# Side-chain substitutions in a nanobody against a bacterial SRPBCC family protein

The target is an SRPBCC family protein from bacteria.

Target sequence: MLTKQPIAKKLNVSADVVWKVVRNIGRLDVWFPIIETCRVEGEGAGALRYMTVAGGGEIRDTIEEIDDVTMRLTYLRPLSPFPVTYYKGTVEVFKSYDGLAIVVWTIDFESEPEDAASVAELVRSAISDGIDGMERDLRGA

Starting nanobody, numbered sequentially rather than by an antibody scheme: QLQLVESGGGLVQAGGSMRLSCAASRNVGFLTMGWHRQAPGKQRELVAKIFVHNAKYADSVKGRFTISRDNTKNTVYLQMNSLKVEDTAVYYCAAEHDSLGRFYWGQGTQVTVSS

Co-folded model of the target and the binder:
Amino acid sequence: MLTKQPIAKKLNVSADVVWKVVRNIGRLDVWFPIIETCRVEGEGAGALRYMTVAGGGEIRDTIEEIDDVTMRLTYLRPLSPFPVTYYKGTVEVFKSYDGLAIVVWTIDFESEPEDAASVAELVRSAISDGIDGMERDLRGA
Amino acid sequence: QLQLVESGGGLVQAGGSMRLSCAASRNVGFLTMGWHRQAPGKQRELVAKIFVHNAKYADSVKGRFTISRDNTKNTVYLQMNSLKVEDTAVYYCAAEHDSLGRFYWGQGTQVTVSS
């Protein structure tokens, strides 16, 4: 079962500043609350990202695209502790009419139908907290 | 490091009930948590697992056992009803590290069902 879960938030930080954080793929452990460790092999598209989550579960990402013109980043997640067979993240930064950022973070995942609601609930909560964490870090927490 | 500590095991008569608890040293809300068991001379087998709110059970325990979790206490439970002598085993709490079958394990708690 394929599921699309978008999360959108307006930040009180300029879009250009937010994009610099989003494109810096190796710092999630600094601002994303459930990420405890983060390291990267390589740079840009094709880079491999290795993370641990709260409780010690492991995540491995492959960075698919970083497009500075559209402020769009995509990644695949071939390994995680979640009951999914496919997982893709898309992070987009838009400039609002007041010059501040709108972040749209969309997860596309494939799972057994009985797991879809639980994965969506977990993803929505984690990414919502993650975007809030990004804003706190940028505003000088 | 994640540490898992089981409690609640012991001796129980067939047909009785018992509740096992697993205290986790850290937040495990993002992980699949489970109970496995190992009877003498047998391989360790999955009994029940839970991801967020979705529980799955081995056929041998369906309708008799219930897994649950309380994320505010970092605790996972196994309610065992209508116990059989065949349920006698060491029961282990497990946290799934990833989808490749790696686990964090507790030390186990003995459950003995007498006839």

All structures and changes in binding described here come from prediction, with none measured in the laboratory.

## Design 1

Four substitutions alter the binder's CDR3: His97Tyr, Ser99Thr, Leu100Ser and Arg102Val. Originally, His97 and Ser99 form backbone hydrogen bonds with target Glu58 and Ser80, Leu100 rests on target Leu79, and Arg102 forms a salt bridge with Glu58.

The combination is predicted to be severely damaging, so the starting nanobody remains the parent sequence. No reliable binding geometry emerges, leaving the cause unresolved.

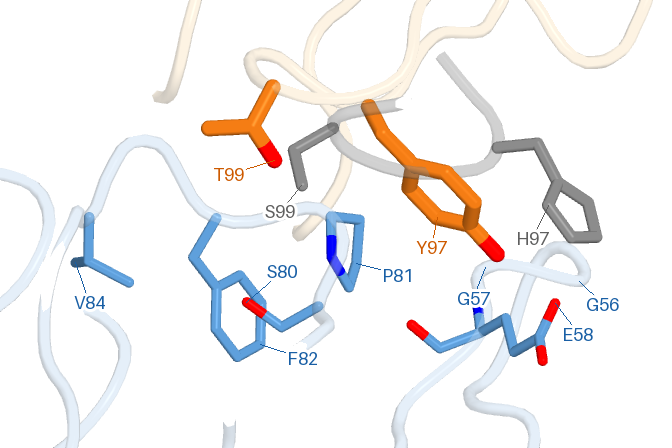
His97Tyr and Ser99Thr are overlaid on the parent pose near target Glu58 and Ser80, with old side chains gray, new ones orange and target residues blue. In every panel, a dashed line is a polar contact in that particular model; the description keeps to bonds found in a majority of the models.

## Design 2

Leu100Arg puts a positive charge on the binder residue that lies against target Leu79.

The substitution is predicted to be neutral and is not kept. Arg100 still touches Leu79, although it approaches the like-charged target Arg60. Its aliphatic stem probably stands in for leucine.

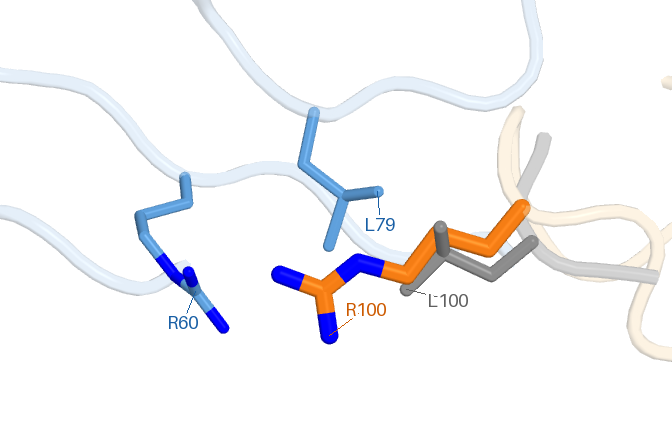
Leu100Arg is shown with target Arg60 and Leu79.

## Design 3

This design combines Phe51Val, Val52Ile and Asn54Asp in CDR2 with Arg102Tyr. Binder Phe51 nestles among target Phe82, Pro83, Ser118, Val119 and Leu122, and Val52 shares Ser118 and Leu122. Asn54 hydrogen-bonds to target Asp115, while Arg102 pairs with target Glu58.

These changes are expected to hurt greatly and are dropped. The nanobody cannot be placed with confidence. Valine may underfill the phenylalanine's site, and aspartate may repel Asp115, but neither effect is isolated.

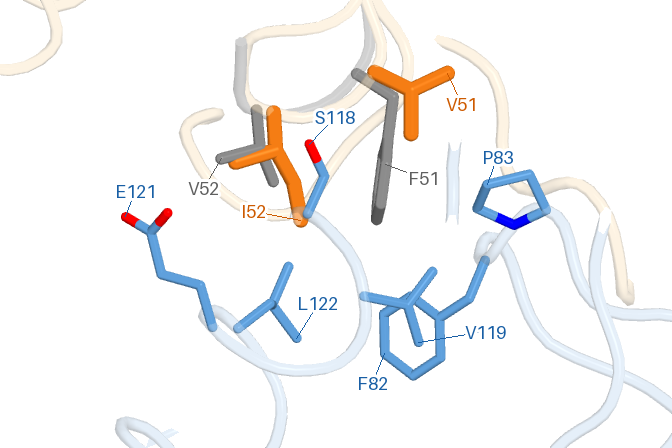
Phe51Val and Val52Ile are overlaid on the parent pose beside target Phe82, Ser118 and Leu122.

## Design 4

The substitutions are Asn27Gly, Phe51Tyr, Val52Asp and Glu96Asp. In CDR1, Asn27 shares a backbone hydrogen bond with target Gly55. Phe51 and Val52 cover target Leu122, while Glu96 in CDR3 only grazes target Pro81.

The set is predicted to be strongly deleterious, and the parent sequence stands. No dependable pose is found. One plausible cost is burying a hydroxyl and a carboxylate against a largely nonpolar surface.

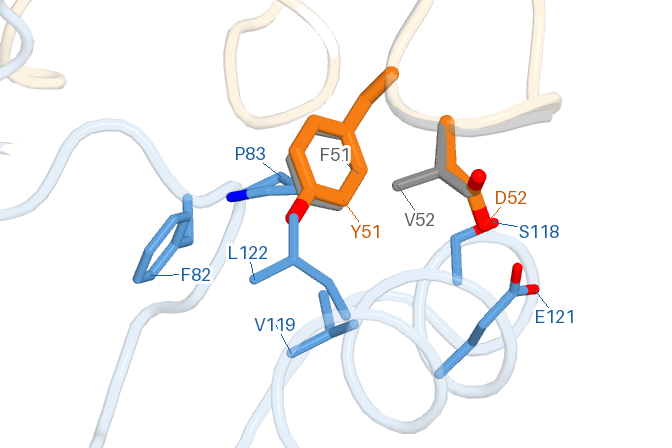
Phe51Tyr and Val52Asp are superimposed on the parent pose near target Phe82, Val119 and Leu122.

## Design 5

His97Phe and Ser99Asn change the CDR3 residues whose backbones pair with target Glu58 and Ser80.

The modelled interface improves, and both substitutions enter the parent sequence. The backbone bonds survive, Phe97 still leans on Glu58, and Asn99 adds a hydrogen bond to the backbone of target Val84. Binder Arg102 also no longer sits close to target Arg60. Asparagine's longer reach may explain the gain, though Phe97 could contribute.

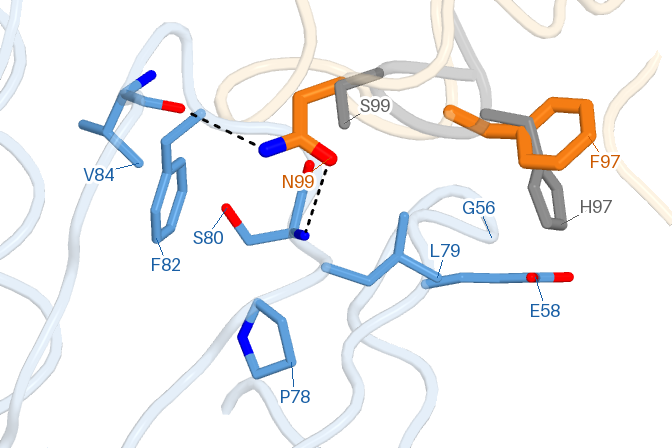
Ser99Asn and His97Phe appear with target Glu58, Ser80 and Val84.

## Design 6

Asn27His, Gly29Arg, Asn99Thr and Arg102Tyr span CDR1 and CDR3. Asn27 contacts target Ala54 and Gly55, Gly29 brushes target Leu122, Asn99 bonds to target Ser80 and Val84, and Arg102 pairs with target Glu58.

Together they are predicted to destabilize the complex greatly, and none is kept. His27, Arg29 and Thr99 make only glancing contacts, Tyr102 finds no lasting partner, and binder Phe97 loses its backbone bond to Glu58. Several polar anchors seem to loosen at once.

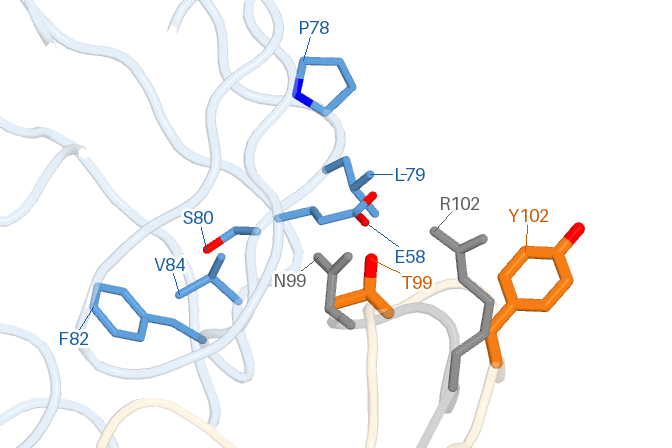
Asn99Thr and Arg102Tyr are drawn with target Glu58, Ser80 and Val84.

## Design 7

Here the binder receives Arg26Lys, Asn54Tyr, Phe97Tyr and Asp98Trp. Arg26 forms a salt bridge with target Glu36, and Asn54 bonds to target Glu114 and Asp115. Phe97 and Asp98 lie against target Glu58 and Leu79, respectively.

The result is predicted to be highly damaging and is set aside. Without a trustworthy pose, crowding by the larger aromatic side chains is only a guess.

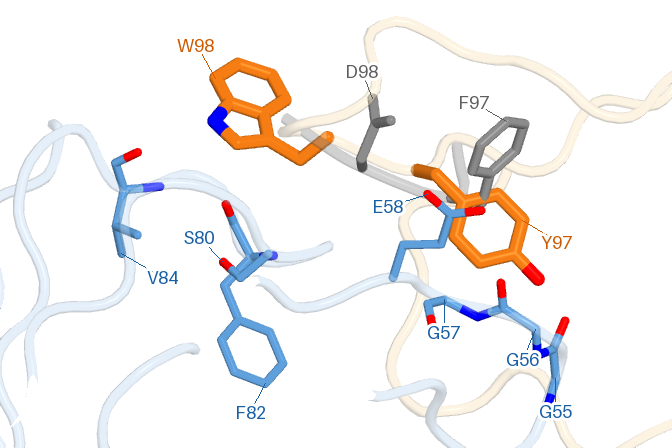
Phe97Tyr and Asp98Trp are laid onto the parent pose near target Gly56, Glu58 and Phe82.

## Design 8

Arg26Phe replaces the CDR1 partner of target Glu36 with an uncharged ring.

This substitution is expected to hurt, so Arg26 stays. Phe26 settles against target Gly55, but the salt bridge disappears, as do bonds from binder Asn27, His53 and Lys56 to target Gly55, Glu121 and Asp115. The new packing apparently cannot replace the charge pair.

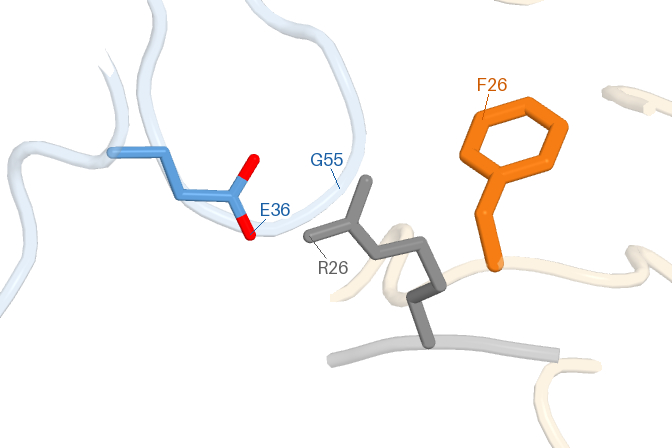
Arg26Phe is shown with target Glu36 and Gly55.

## Design 9

Asn54Ser shortens a CDR2 residue that hydrogen-bonds to target Asp115 and the backbone of target Glu114.

The change is predicted to be advantageous and is carried forward. Ser54 keeps both bonds, and both it and binder His53 gain backbone hydrogen bonds to target Ser118. A smaller polar side chain probably lets the loop sit more snugly against this helix.

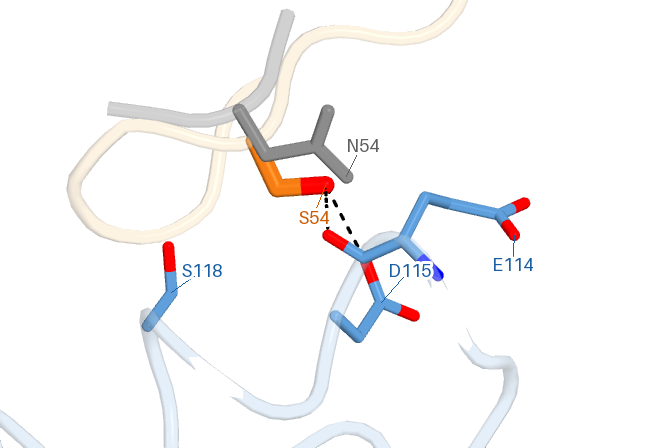
Asn54Ser appears beside target Glu114, Asp115 and Ser118.

## Design 10

Leu100Glu introduces a negative charge where the binder meets target Leu79.

Glutamate is predicted to be tolerated without clear benefit, leaving the parent sequence unchanged. It maintains the Leu79 contact, although binder Phe97 and Asn99 lose some packing. Since leucine, arginine and glutamate fare alike, a hydrocarbon stem seems more relevant here than charge.

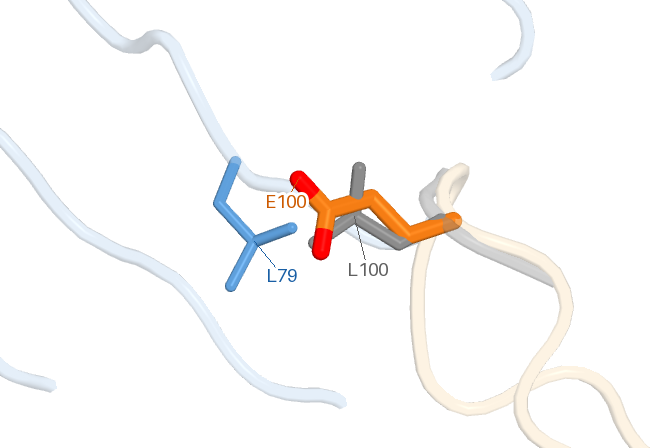
Leu100Glu is drawn with target Leu79.

## Design 11

Gly29Arg, Phe97His, Leu100Arg and Tyr104Ser arrive together. Gly29 skims target Leu122, while Phe97, Leu100 and Tyr104 rest on target Glu58, Leu79 and Gly56, respectively.

The combination is predicted to stabilize the complex and becomes the parent sequence. His97 keeps the backbone pairing with Glu58 and now touches Gly56 and bonds to its backbone. Arg100 adds a bond to the backbone of target Pro78. Arg29 makes only light contact, and Ser104 has no consistent partner. The new hydrogen bonds may outweigh the lost tyrosine packing, though no single substitution can be credited.

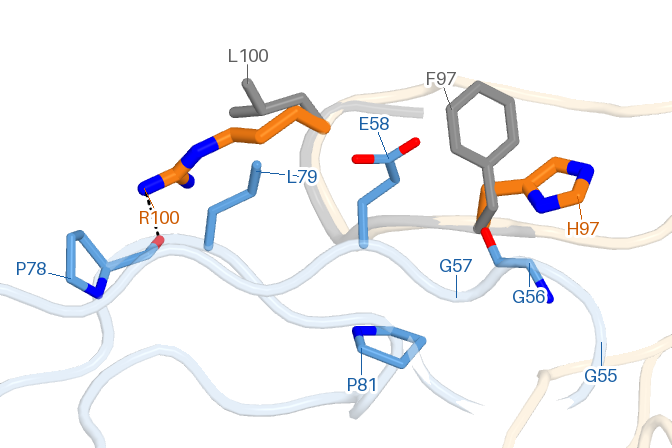
Phe97His and Leu100Arg are shown with target Gly56, Glu58, Pro78 and Leu79.

## Design 12

The binder takes on Phe30Leu, Leu31Phe, Asp98Ala and Arg102Tyr. In CDR1, Phe30 sits against target Ile34, Ala54 and Leu122, and Leu31 lightly touches target Gly55, Gly57 and Pro81. Asp98 contacts target Leu79, and Arg102 pairs with target Glu58.

The modelled interface deteriorates sharply, and the design is discarded. Leu30, Phe31 and Ala98 all find packing partners, but the salt bridge goes, and binder His97 loses its bonds to target Gly56 and Glu58. Phe31, now against Gly55 and Gly57, may displace CDR3 from that stretch.

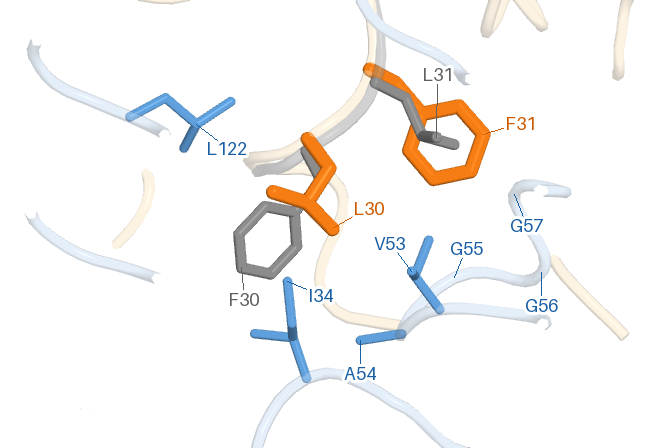
Phe30Leu and Leu31Phe appear with target Ile34, Gly55, Gly57 and Leu122.

## Design 13

His53Tyr and His97Tyr exchange two binder histidines. His53 hydrogen-bonds to target Ser118 and Glu121, and His97 to target Gly56 and Glu58.

The pair is predicted to be deleterious, so both histidines remain. Tyr53 merely rests on Ser118, while Tyr97 retains the Glu58 bond but loses the one to Gly56. Tyrosine probably cannot reproduce histidine's hydrogen-bonding geometry at one or both sites.

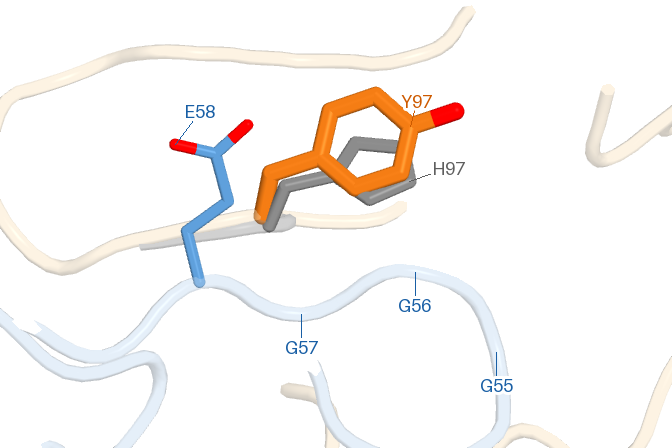
His97Tyr is drawn beside target Gly55 through Glu58.

## Design 14

Phe30Trp, Val52Gly, His53Thr and Arg100Glu involve all three CDRs. Phe30 contacts target Ile34, Ala54 and Leu122, while Val52 and His53 face the target helix at Ser118, Glu121 and Leu122. Arg100 engages target Pro78 and Leu79.

This set is predicted to be beneficial, and all four join the parent sequence. Trp30 spans target Ile34, Phe82, Leu122 and Ala126. Gly52 gives up packing, but Thr53 and the Phe51 backbone bond to Ser118, and binder Arg29 now engages target Leu122 and Ser125. Glu100 keeps only the Leu79 contact. The larger ring and smaller CDR2 residues may jointly fit the helix better.

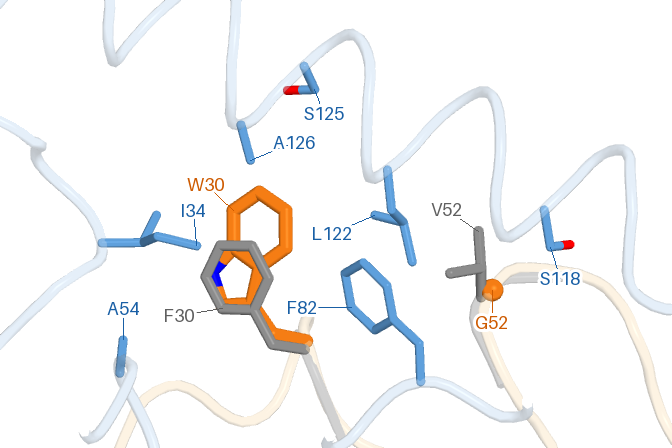
Phe30Trp and Val52Gly are shown with target Ile34, Phe82, Ser118, Leu122 and Ala126.

## Design 15

The substitutions are Arg26Gly, Phe51Trp, His97Phe and Asn99Phe. Arg26 pairs with target Glu36, and Phe51 fills the space between target Phe82 and Leu122. His97 and Asn99 bond to the target backbone at Gly56, Glu58, Ser80 and Val84.

The design is expected to hurt badly and is not adopted. No convincing bound arrangement emerges. Lost polar side chains and an oversized ring at position 51 are both possible causes.

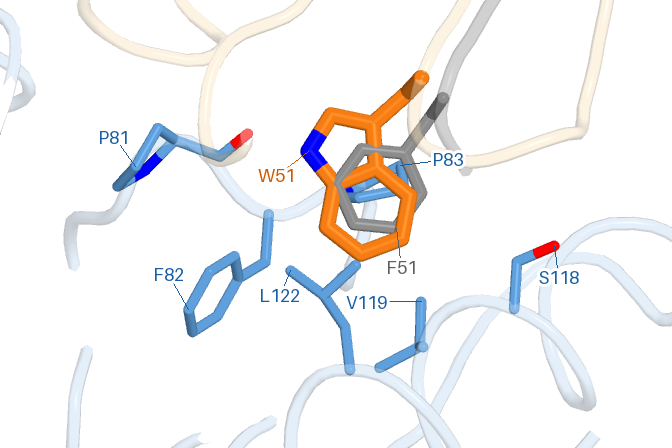
Phe51Trp is overlaid on the parent pose among target Phe82, Pro83, Val119 and Leu122.

## Design 16

Lys56Tyr and Asn99Glu make the binder more negative. Lys56, in CDR2, forms salt bridges with target Glu114 and Asp115, while Asn99 bonds to target Ser80 and Val84.

The pair is predicted to destabilize the complex severely, and the parent sequence is retained. Tyr56 offers Asp115 a hydrogen bond in place of the salt bridges, and binder Ser54 loses its own bond to Asp115. Glu99 holds Ser80 but releases Val84, perhaps because a carboxylate cannot donate a hydrogen bond. Either substitution could dominate.

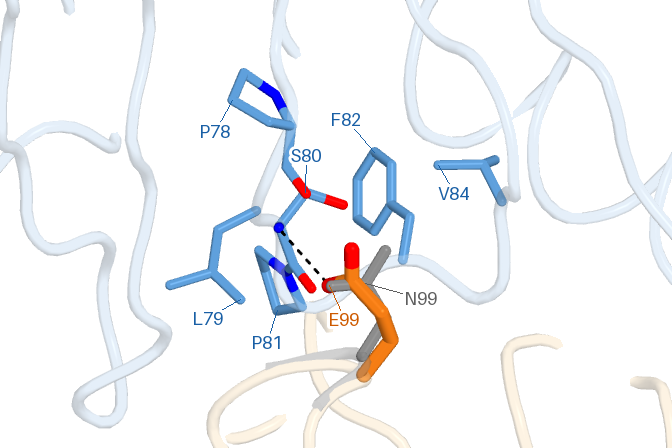
Asn99Glu appears with target Leu79, Ser80 and Val84.

## Design 17

Leu31Ile, Phe51Ile, Asn99Asp and Arg102Gly are combined. Leu31 touches target Gly55, Phe51 occupies the patch around target Phe82 and Leu122, and Asn99 bonds to target Ser80 and Val84. Arg102 has no persistent contact in this parent sequence.

The modelled interface deteriorates, and the substitutions are dropped. Ile51 packs against only target Pro83 and Leu122, Asp99 loses the Val84 bond, and binder Trp30 parts from Phe82. Poorer hydrophobic filling and the missing amide are likely contributors.

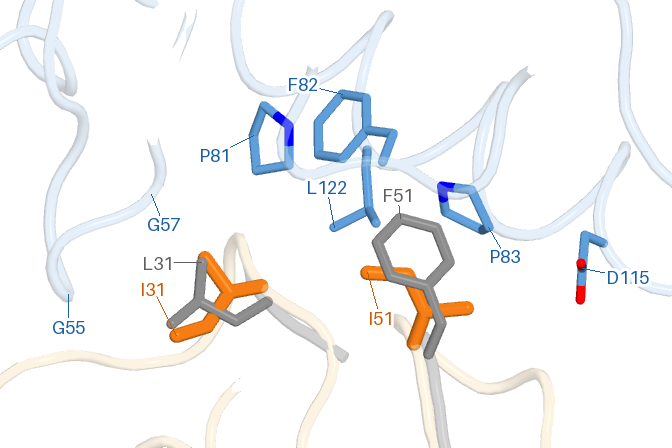
Phe51Ile and Leu31Ile are drawn with target Gly55, Phe82, Pro83 and Leu122.

## What the target wants from a binder

Design 14 is the best overall and is predicted to bind far better than the starting nanobody. It carries Gly29Arg, Phe30Trp, Val52Gly, His53Thr, Asn54Ser, Ser99Asn, Leu100Glu and Tyr104Ser, and its interface is modelled with confidence.

Final sequence: QLQLVESGGGLVQAGGSMRLSCAASRNVRWLTMGWHRQAPGKQRELVAKIFGTSAKYADSVKGRFTISRDNTKNTVYLQMNSLKVEDTAVYYCAAEHDNEGRFSWGQGTQVTVSS

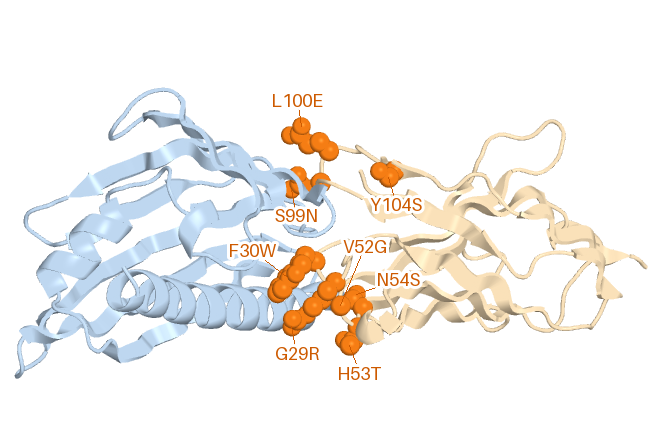
The final complex shows the target in pale blue, the binder in pale orange and side chains that differ from the start as orange spheres.

The predictions favor an aromatic core, with binder Trp30 and Phe51 covering the hydrophobic surface around target Phe82 and Leu122. Beside it, they favor small polar residues at binder positions 53 and 54, bonding to the target helix at Asp115 and Ser118. Of the retained substitutions, only Asn54Ser shows a predicted benefit in isolation.

Positive side chains at binder positions 26 and 56 complement target Glu36, Glu114 and Asp115. In CDR3, His97 and Asn99 supply hydrogen bonds to the target backbone, although phenylalanine also serves at 97. Position 100 accepts leucine or a long side chain of either charge.

The predictions argue against trading Arg26 for a nonpolar ring. They also disfavor designs that replace Phe51, Lys56 or Arg102, put tyrosine at 97, or put an acid at 99, though these warnings all rest on combined substitutions.